# Mutating a nanobody against a Pseudomonas fibronectin type-III domain-containing protein

The target is a fibronectin type-III domain-containing protein from Pseudomonas.

Target sequence: MKHDEADKATTIPNAPRRLSQAGQSQYTIILAWQISDNVRPDQIAGHTFKVTAVATGQPQFVPATQVKPDGRGWYQHEIGVSGGSRPVYFNVQVRAQASNGEYGPFCPVVVCNTSS

Starting nanobody, numbered sequentially: EVQLVESGGGLVQPGGSLTLSCAASGFTIKDANMAWYRQAPGKKRELVAGITSGGSTDYMDSVKGRFTISRDNAKNSVYLQMNSLRAEDTAVYYCATASTNDDDPRLWGNSIVLWGQGTLVTVSS

The two are predicted to dock like this:
Amino acid sequence: MKHDEADKATTIPNAPRRLSQAGQSQYTIILAWQISDNVRPDQIAGHTFKVTAVATGQPQFVPATQVKPDGRGWYQHEIGVSGGSRPVYFNVQVRAQASNGEYGPFCPVVVCNTSS
Amino acid sequence: EVQLVESGGGLVQPGGSLTLSCAASGFTIKDANMAWYRQAPGKKRELVAGITSGGSTDYMDSVKGRFTISRDNAKNSVYLQMNSLRAEDTAVYYCATASTNDDDPRLWGNSIVLWGQGTLVTVSS
């Protein structure tokens, strides 16, 4: 019981690191990030983005649970967003989820945009 | 609507000082990593100074000790105090918002999402 419960009390991931916009289109933004040094990829269940439109302040939560890192530890995910003929701006954060379902903290905001 | 507007550039003698200002509109800089870049004629645009959302700063070697980047989140503005100016500091200076929360400004260059129009600084006798 003690050994099994220690295994079930998984490490809560610290905020993801190096969140960056890696690309965009008129209706998408592409984010890249790394997980915190306190965890390995096999210790997390996934990620959730908080995407807040700058113009409205309206947040959306976007799961990214099937994303695997590349050989250099980079995760990447494309998010569909409201767009248009002019760039639309978003405040974006991401958090990791531990294998037991608990969320770590959101990283600092990154400002992202669509293309026109 | 979302923009960065630089001001404060001009003609100054060697050894002089200037303060550049960058006002952001349409978004708040509170959570953003901000930077100053410059581009001299015929040269690549280069990082001058960066400031994280948390206030940590970094500078290119040639300006360290002479230039100071700062932010005023209440005024939604970023500043570059330039002291002991030299002829090689002549350039168009650009304010920029990095679309990354990496705290090493030297890595921000591939992730700039917003540039100002630039303000010209000329250091000449």

All structures and binding outcomes here are computed predictions, with no experiment behind them.

1. Honestly, the D31M/L107Y mutant looks like a step backward in predicted binding. In the starting nanobody, Asp31 in CDR1 rests against the target's Val109, and Leu107 in CDR3 grazes the target's Arg18. The variant cannot be placed reliably on the target, so there are no new contacts to show which mutation is responsible. The starting design remains the running best.

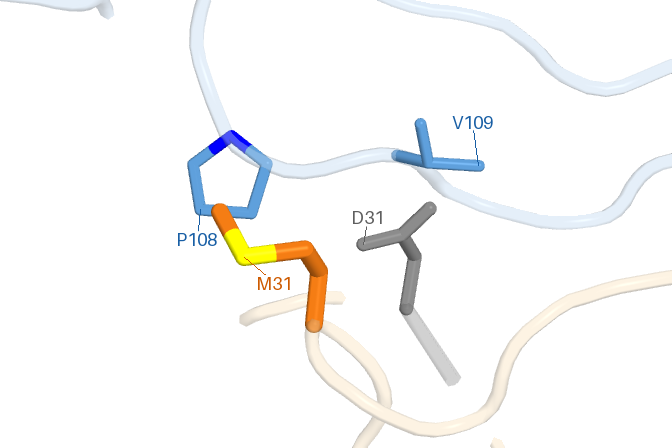
D31M beside target Pro108 and Val109, with the old side chain in gray, the new one in orange and target residues in blue. Here and below, any dashes link polar atoms that lie close in one sampled model; the discussion ignores those that don't recur across predictions.

2. Predicted outcome of L107Y/V113H: it stabilizes the complex with the target. Tyr107 only brushes target Arg18, as leucine did. Further along CDR3, Val113 lay against target Cys112 and Asn113, whereas His113 leans on target Gln21, in another strand, and hydrogen-bonds to its backbone. Valine's side chain cannot form such a bond, so histidine is the likelier source of the gain, though the two mutations are not separated. Both enter the running best.

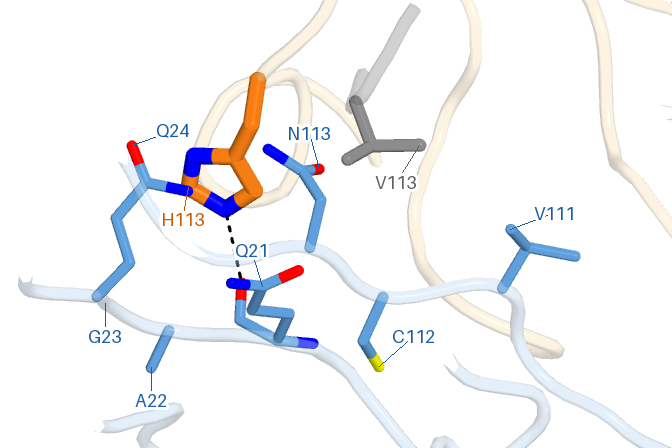
V113H with target residues Gln21 to Gln24 and Val111 to Asn113.

3. If N101L were made, binding would probably be severely compromised. Asn101 in CDR3 hydrogen-bonds to the backbone of target loop residues Arg18, Leu19 and Pro108, pairs its own main chain with Leu19, and nestles against Leu19 and Val110. With leucine, no dependable binding mode emerges. Leucine is similar in size but has no side-chain amide, which suggests that this site needs hydrogen-bonding groups more than hydrophobic bulk. The mutation is dropped.

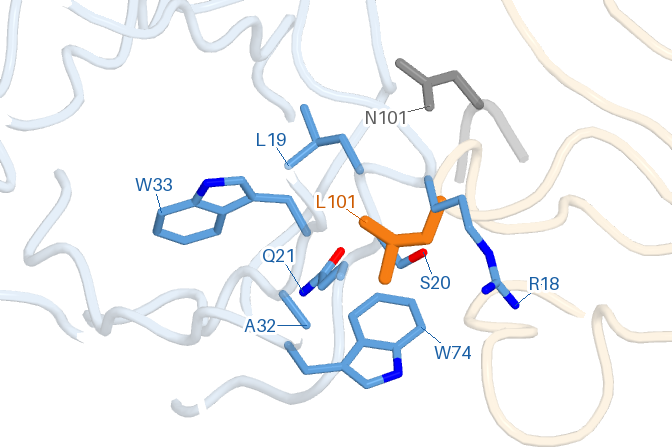
N101L overlaid on the earlier design's pose, near target Arg18, Leu19, Ser20 and Gln21.

4. The D31Y/S99P/H113F variant is predicted to bind far less tightly than the running best. Beforehand, Asp31 touches target Val109, His113 bonds to target Gln21, and Ser99 in CDR3 links two target strands through a main-chain hydrogen bond with Gln21 and a bond to the backbone of Val111. The variant's placement is uncertain. Proline lacks both a backbone NH and a hydroxyl, and it restricts the loop's shape, so S99P is a reasonable but unproven suspect. The running best stays.

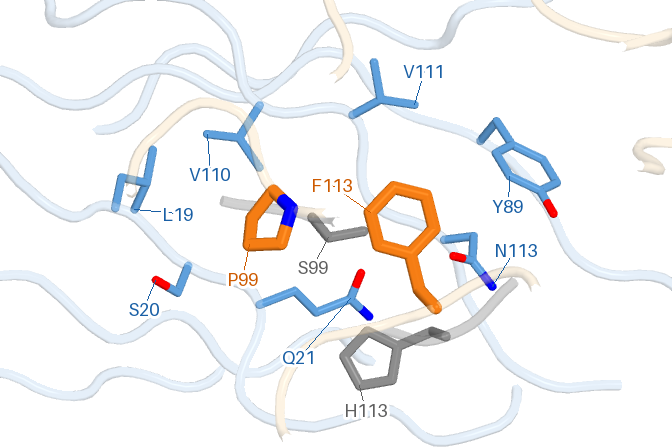
H113F and S99P overlaid on the earlier design's pose, near target Gln21, Tyr89, Val111 and Asn113.

5. The predicted effect of S111H on binding is about neutral. Ser111 in CDR3 skims target Ser20 and Gln21, while histidine settles against Ser20 and hydrogen-bonds to the Gln21 backbone. Added contacts need not bring a net gain, perhaps because stripping water from a polar ring costs about as much as they return. The running best keeps Ser111.

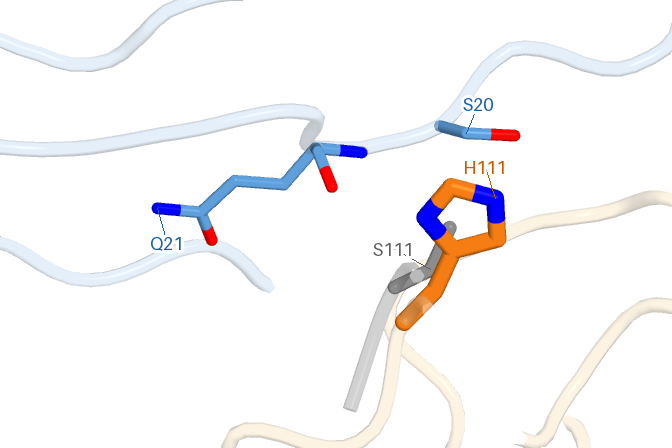
S111H beside target Ser20 and Gln21.

6. Honestly, the T100Y/H113S mutant looks like a large step backward in the prediction. Thr100 in CDR3 hydrogen-bonds to the backbone of target Leu19 and to target Ser20, which it also sits against. The variant finds no convincing position on the target. Tyrosine may be too long to reproduce those close bonds, and serine may be too short to replace His113 against target Gln21. Neither mutation is kept.

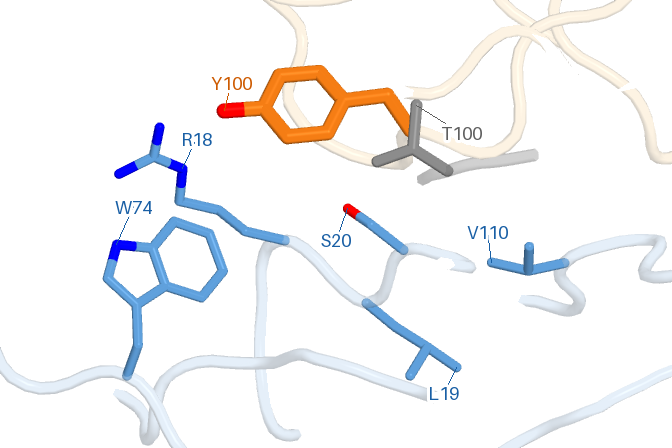
T100Y overlaid on the earlier design's pose, near target Arg18, Leu19 and Ser20.

7. Predicted outcome of N101F/H113S: it strongly destabilizes the complex. The nanobody gives up the Asn101 amide that bonds to the target's loop backbone, along with the His113 ring that meets target Gln21, and the resulting complex is too uncertain to interpret. Phenylalanine cannot replace the amide's hydrogen bonds, which fits the result with leucine, although H113S may contribute too. The running best is unchanged.

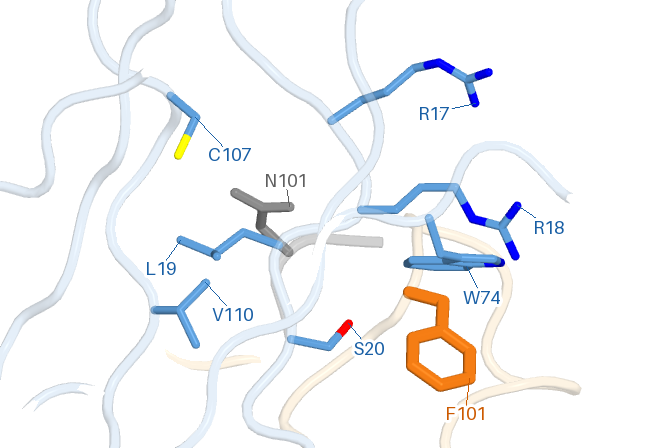
N101F overlaid on the earlier design's pose, near target Arg18, Leu19, Cys107 and Val110.

8. If T100L/S111H were made, binding would probably be much weaker. Thr100 bonds to target Leu19 and Ser20, with Ser111 at the edge of the same patch, but the variant has no well-defined fit. Because S111H alone is about neutral, suspicion falls on T100L. Leucine, like tyrosine, replaces a compact hydroxyl-bearing residue with something larger, and it probably cannot hold the same close polar contacts. The pair is discarded.

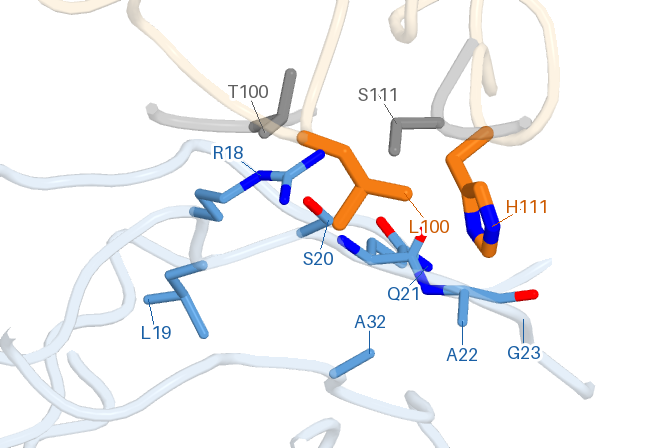
T100L and S111H overlaid on the earlier design's pose, along target residues Arg18 to Gly23.

9. The N101E/D102W variant is expected to bind much less tightly than the running best. Asp102 in CDR3 lies against target Arg18 and forms a salt bridge with it, right beside the hydrogen bonds made by Asn101. No trustworthy arrangement is found after the mutations. Tryptophan cannot make the salt bridge, and glutamate is longer than asparagine and lacks its side-chain donor, so either could do harm. Neither is carried forward.

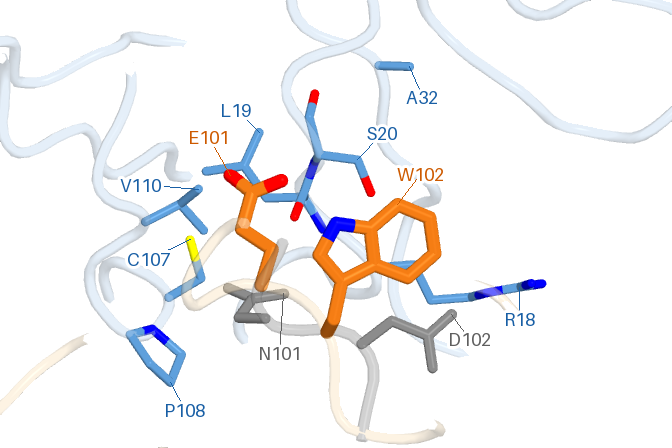
N101E and D102W overlaid on the earlier design's pose, near target Arg18, Leu19, Pro108 and Val110.

10. The predicted effect of H113F on binding is favorable. His113 touches target Gln21 and bonds to its backbone. Phenylalanine gives up that bond but lies along the target strand across Gln21, Ala22, Gly23 and Gln24, while the nanobody's Ser111 gains a hydrogen bond to the Gln21 backbone. The small alanine and glycine plausibly leave a flat surface that suits a nonpolar ring. This also suggests that H113F was not by itself the trouble in variant 4. Phe113 joins the running best.

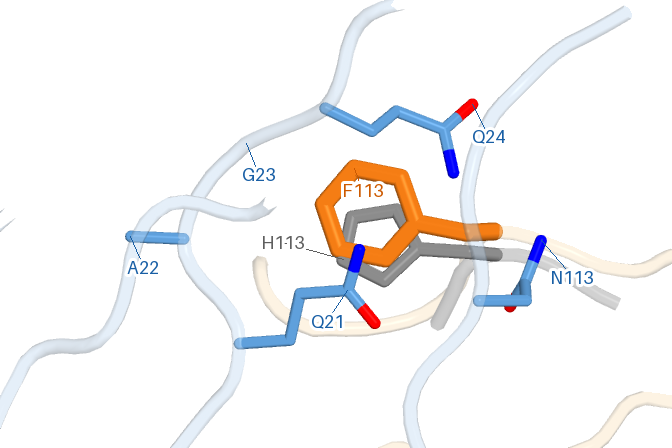
H113F with target residues Gln21 to Gln24 and Asn113.

11. Honestly, the D31W/S111N/F113I mutant looks like a major setback for predicted binding. Asp31 now only grazes target Val111, and tryptophan in its place rests on target Val109. The nanobody's Asn111 keeps the bond that serine made to the target's Gln21 backbone. Ile113, however, leaves the Gln21 to Gln24 stretch for target Val111 and Cys112, with a backbone hydrogen bond to target Asn113, much where the original valine sat. Losing the aromatic contact is a plausible cause, though it is not isolated. The running best stands.

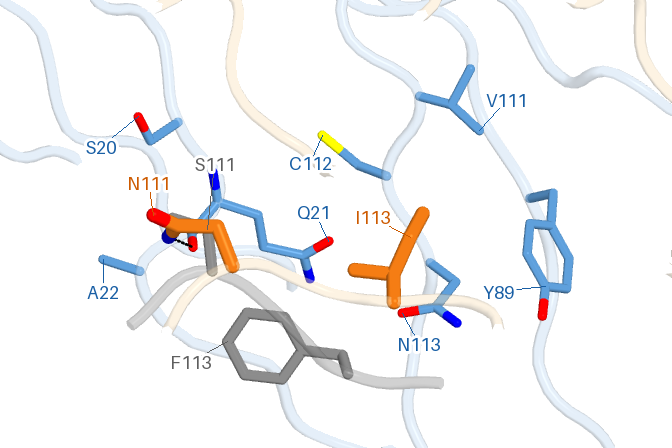
F113I and S111N with target residues Ser20 to Ala22, Tyr89 and Val111 to Asn113.

12. Predicted outcome of N101E: it greatly destabilizes the complex. Asn101 bonds to the backbone of target Arg18, Leu19 and Pro108, and glutamate alone is enough to leave the nanobody without a reliable placement. Polarity is evidently not sufficient. Backbone carbonyls need a hydrogen-bond donor, which the side chains of leucine, phenylalanine and charged glutamate all lack, and that may explain why each fares badly. Asn101 stays.

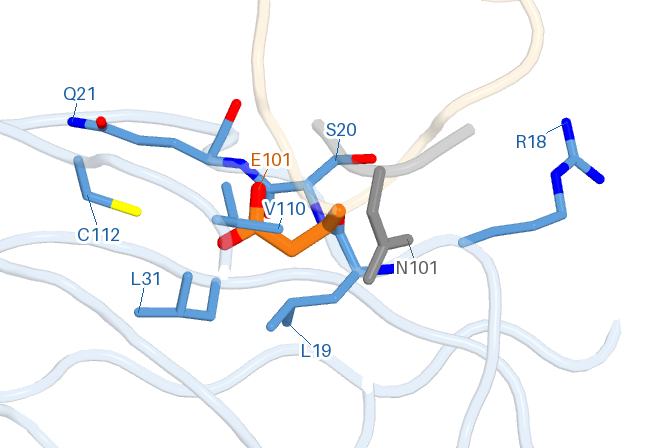
N101E overlaid on the earlier design's pose, near target Arg18, Leu19, Ser20 and Val110.

13. If S56R/D102S/N110G were made, binding would probably be compromised. Position 56 in CDR2 makes no lasting contact as serine or arginine, and position 110 in CDR3 only brushes target Gln21 as asparagine or glycine. The clear change is that Asp102's salt bridge to target Arg18 dwindles to a faint touch by serine. The lost charge pair is the simplest explanation, although glycine could also loosen the loop. None of these mutations is kept.

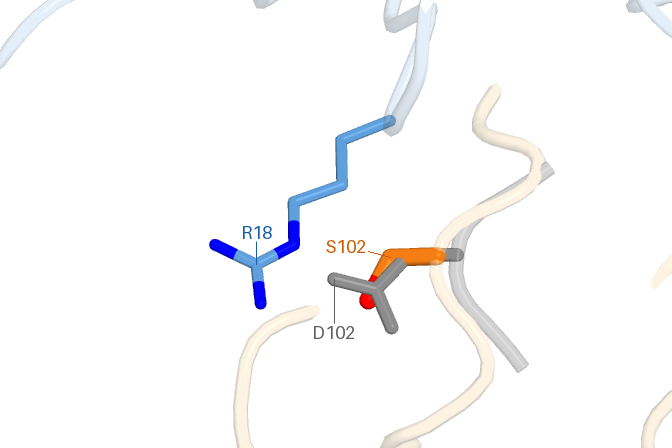
D102S beside target Arg18.

14. The S99A/S111N variant is predicted to bind far more weakly than the running best. The nanobody's Ser99 rests on target Gln21 and bonds to the backbone of both Gln21 and Val111, while its Ser111 also bonds to Gln21. The variant has no clear binding mode. Alanine retains a normal backbone but, like proline, has no hydroxyl, hinting that the Ser99 side chain matters. S111N also appears in the poorly faring variant 11, however, so it may share the blame. Both serines remain.

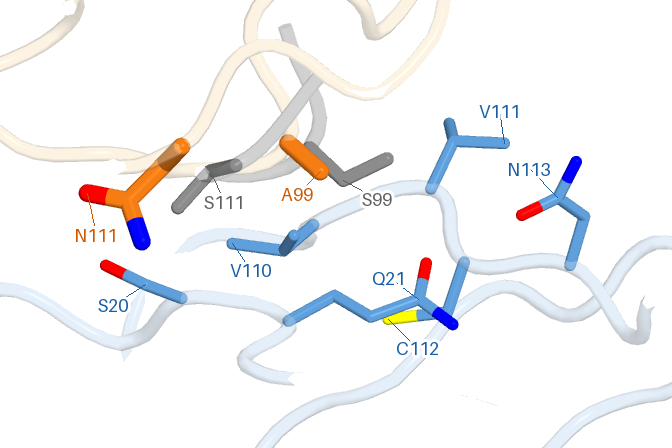
S99A and S111N with target Ser20, Gln21 and Val110 to Asn113.

15. The predicted effect of D31Y/G54D/P105I on binding is strongly favorable. Where Asp31 scarcely reaches target Val111, Tyr31 lies against target Val109, pairing an aromatic ring with a hydrophobic side chain. Positions 54 in CDR2 and 105 in CDR3 have no persistent target contact before or after, though they could alter loop shape. Tryptophan also reached Val109 in variant 11, and tyrosine was present in variant 4, so Tyr31 guarantees nothing, and the contacts do not fully explain so large a gain. All three mutations enter the running best.

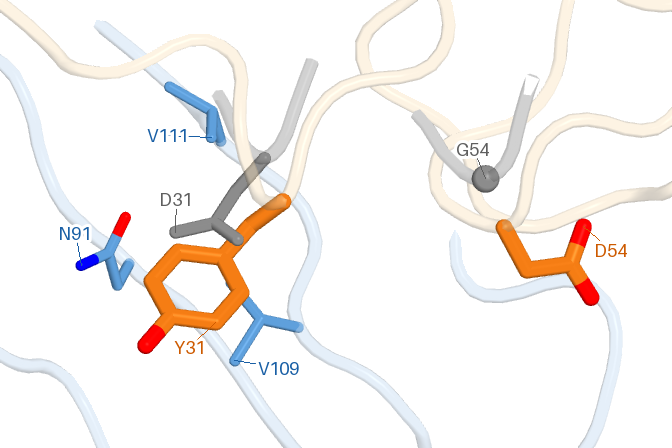
D31Y and G54D with target Asn91, Val109 and Val111.

16. Honestly, the N33P mutant looks like a big step backward in predicted binding. Position 33 in CDR1 makes no consistent target contact with either side chain, yet the interface shifts. The nanobody's Tyr31 gains contact with target Asn91, and its Phe113 leaves target Gln21, Gly23 and Gln24 and meets Tyr89. Proline may distort the backbone that supports the binding loops, displacing Phe113 indirectly. The running best keeps Asn33.

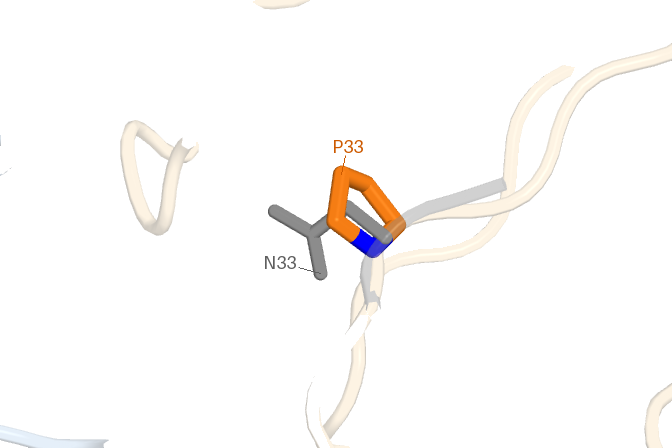
N33P, with no target residue close enough to be drawn.

The best design overall is variant 15, which carries D31Y/G54D/P105I/L107Y/V113F relative to the start. It is predicted to bind far better than the starting nanobody, with a confidently modelled interface.

Final sequence: EVQLVESGGGLVQPGGSLTLSCAASGFTIKYANMAWYRQAPGKKRELVAGITSDGSTDYMDSVKGRFTISRDNAKNSVYLQMNSLRAEDTAVYYCATASTNDDDIRYWGNSIFLWGQGTLVTVSS

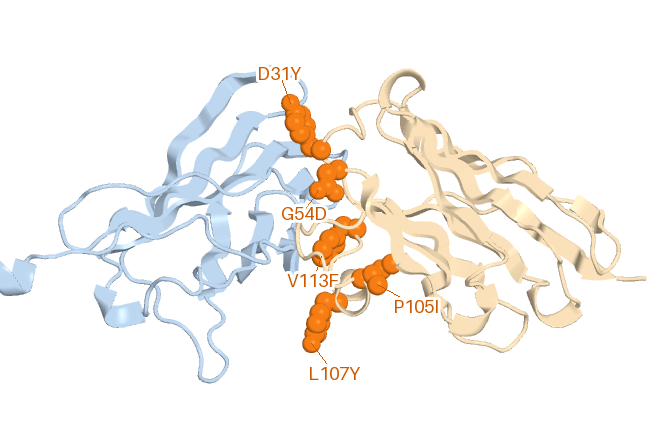
The whole final complex, with the target in pale blue, the nanobody in pale orange and side chains that differ from the start as orange spheres.

The predictions favor a binder whose CDR3 meets the target's backbone with short polar residues. Ser99 links target Gln21 and Val111, Thr100 bonds to target Leu19 and Ser20, and Asn101 engages target Arg18, Leu19 and Pro108. The case for asparagine is firmest, because single mutations isolate it. Next to it, an acidic residue at nanobody position 102 appears useful for pairing with target Arg18.

Around this polar core, the predictions favor aromatic contacts. Phe113 covers the target strand from Gln21 to Gln24, and a serine at nanobody position 111 suffices to bond to the same strand. Tyr31 meets target Val109, though its benefit is seen only together with Asp54 and Ile105. The nanobody's Val2 and Leu114 add hydrophobic contact with target Tyr89, but neither was varied.

The changes to avoid are nonpolar or acidic side chains at nanobody position 101 and proline at 33, even though that position has no lasting contact with the target. With less certainty, because they came in combination, the predictions also argue against losing the hydroxyl at 99, adding bulk at 100, removing the charge at 102, and placing a small or branched side chain at 113.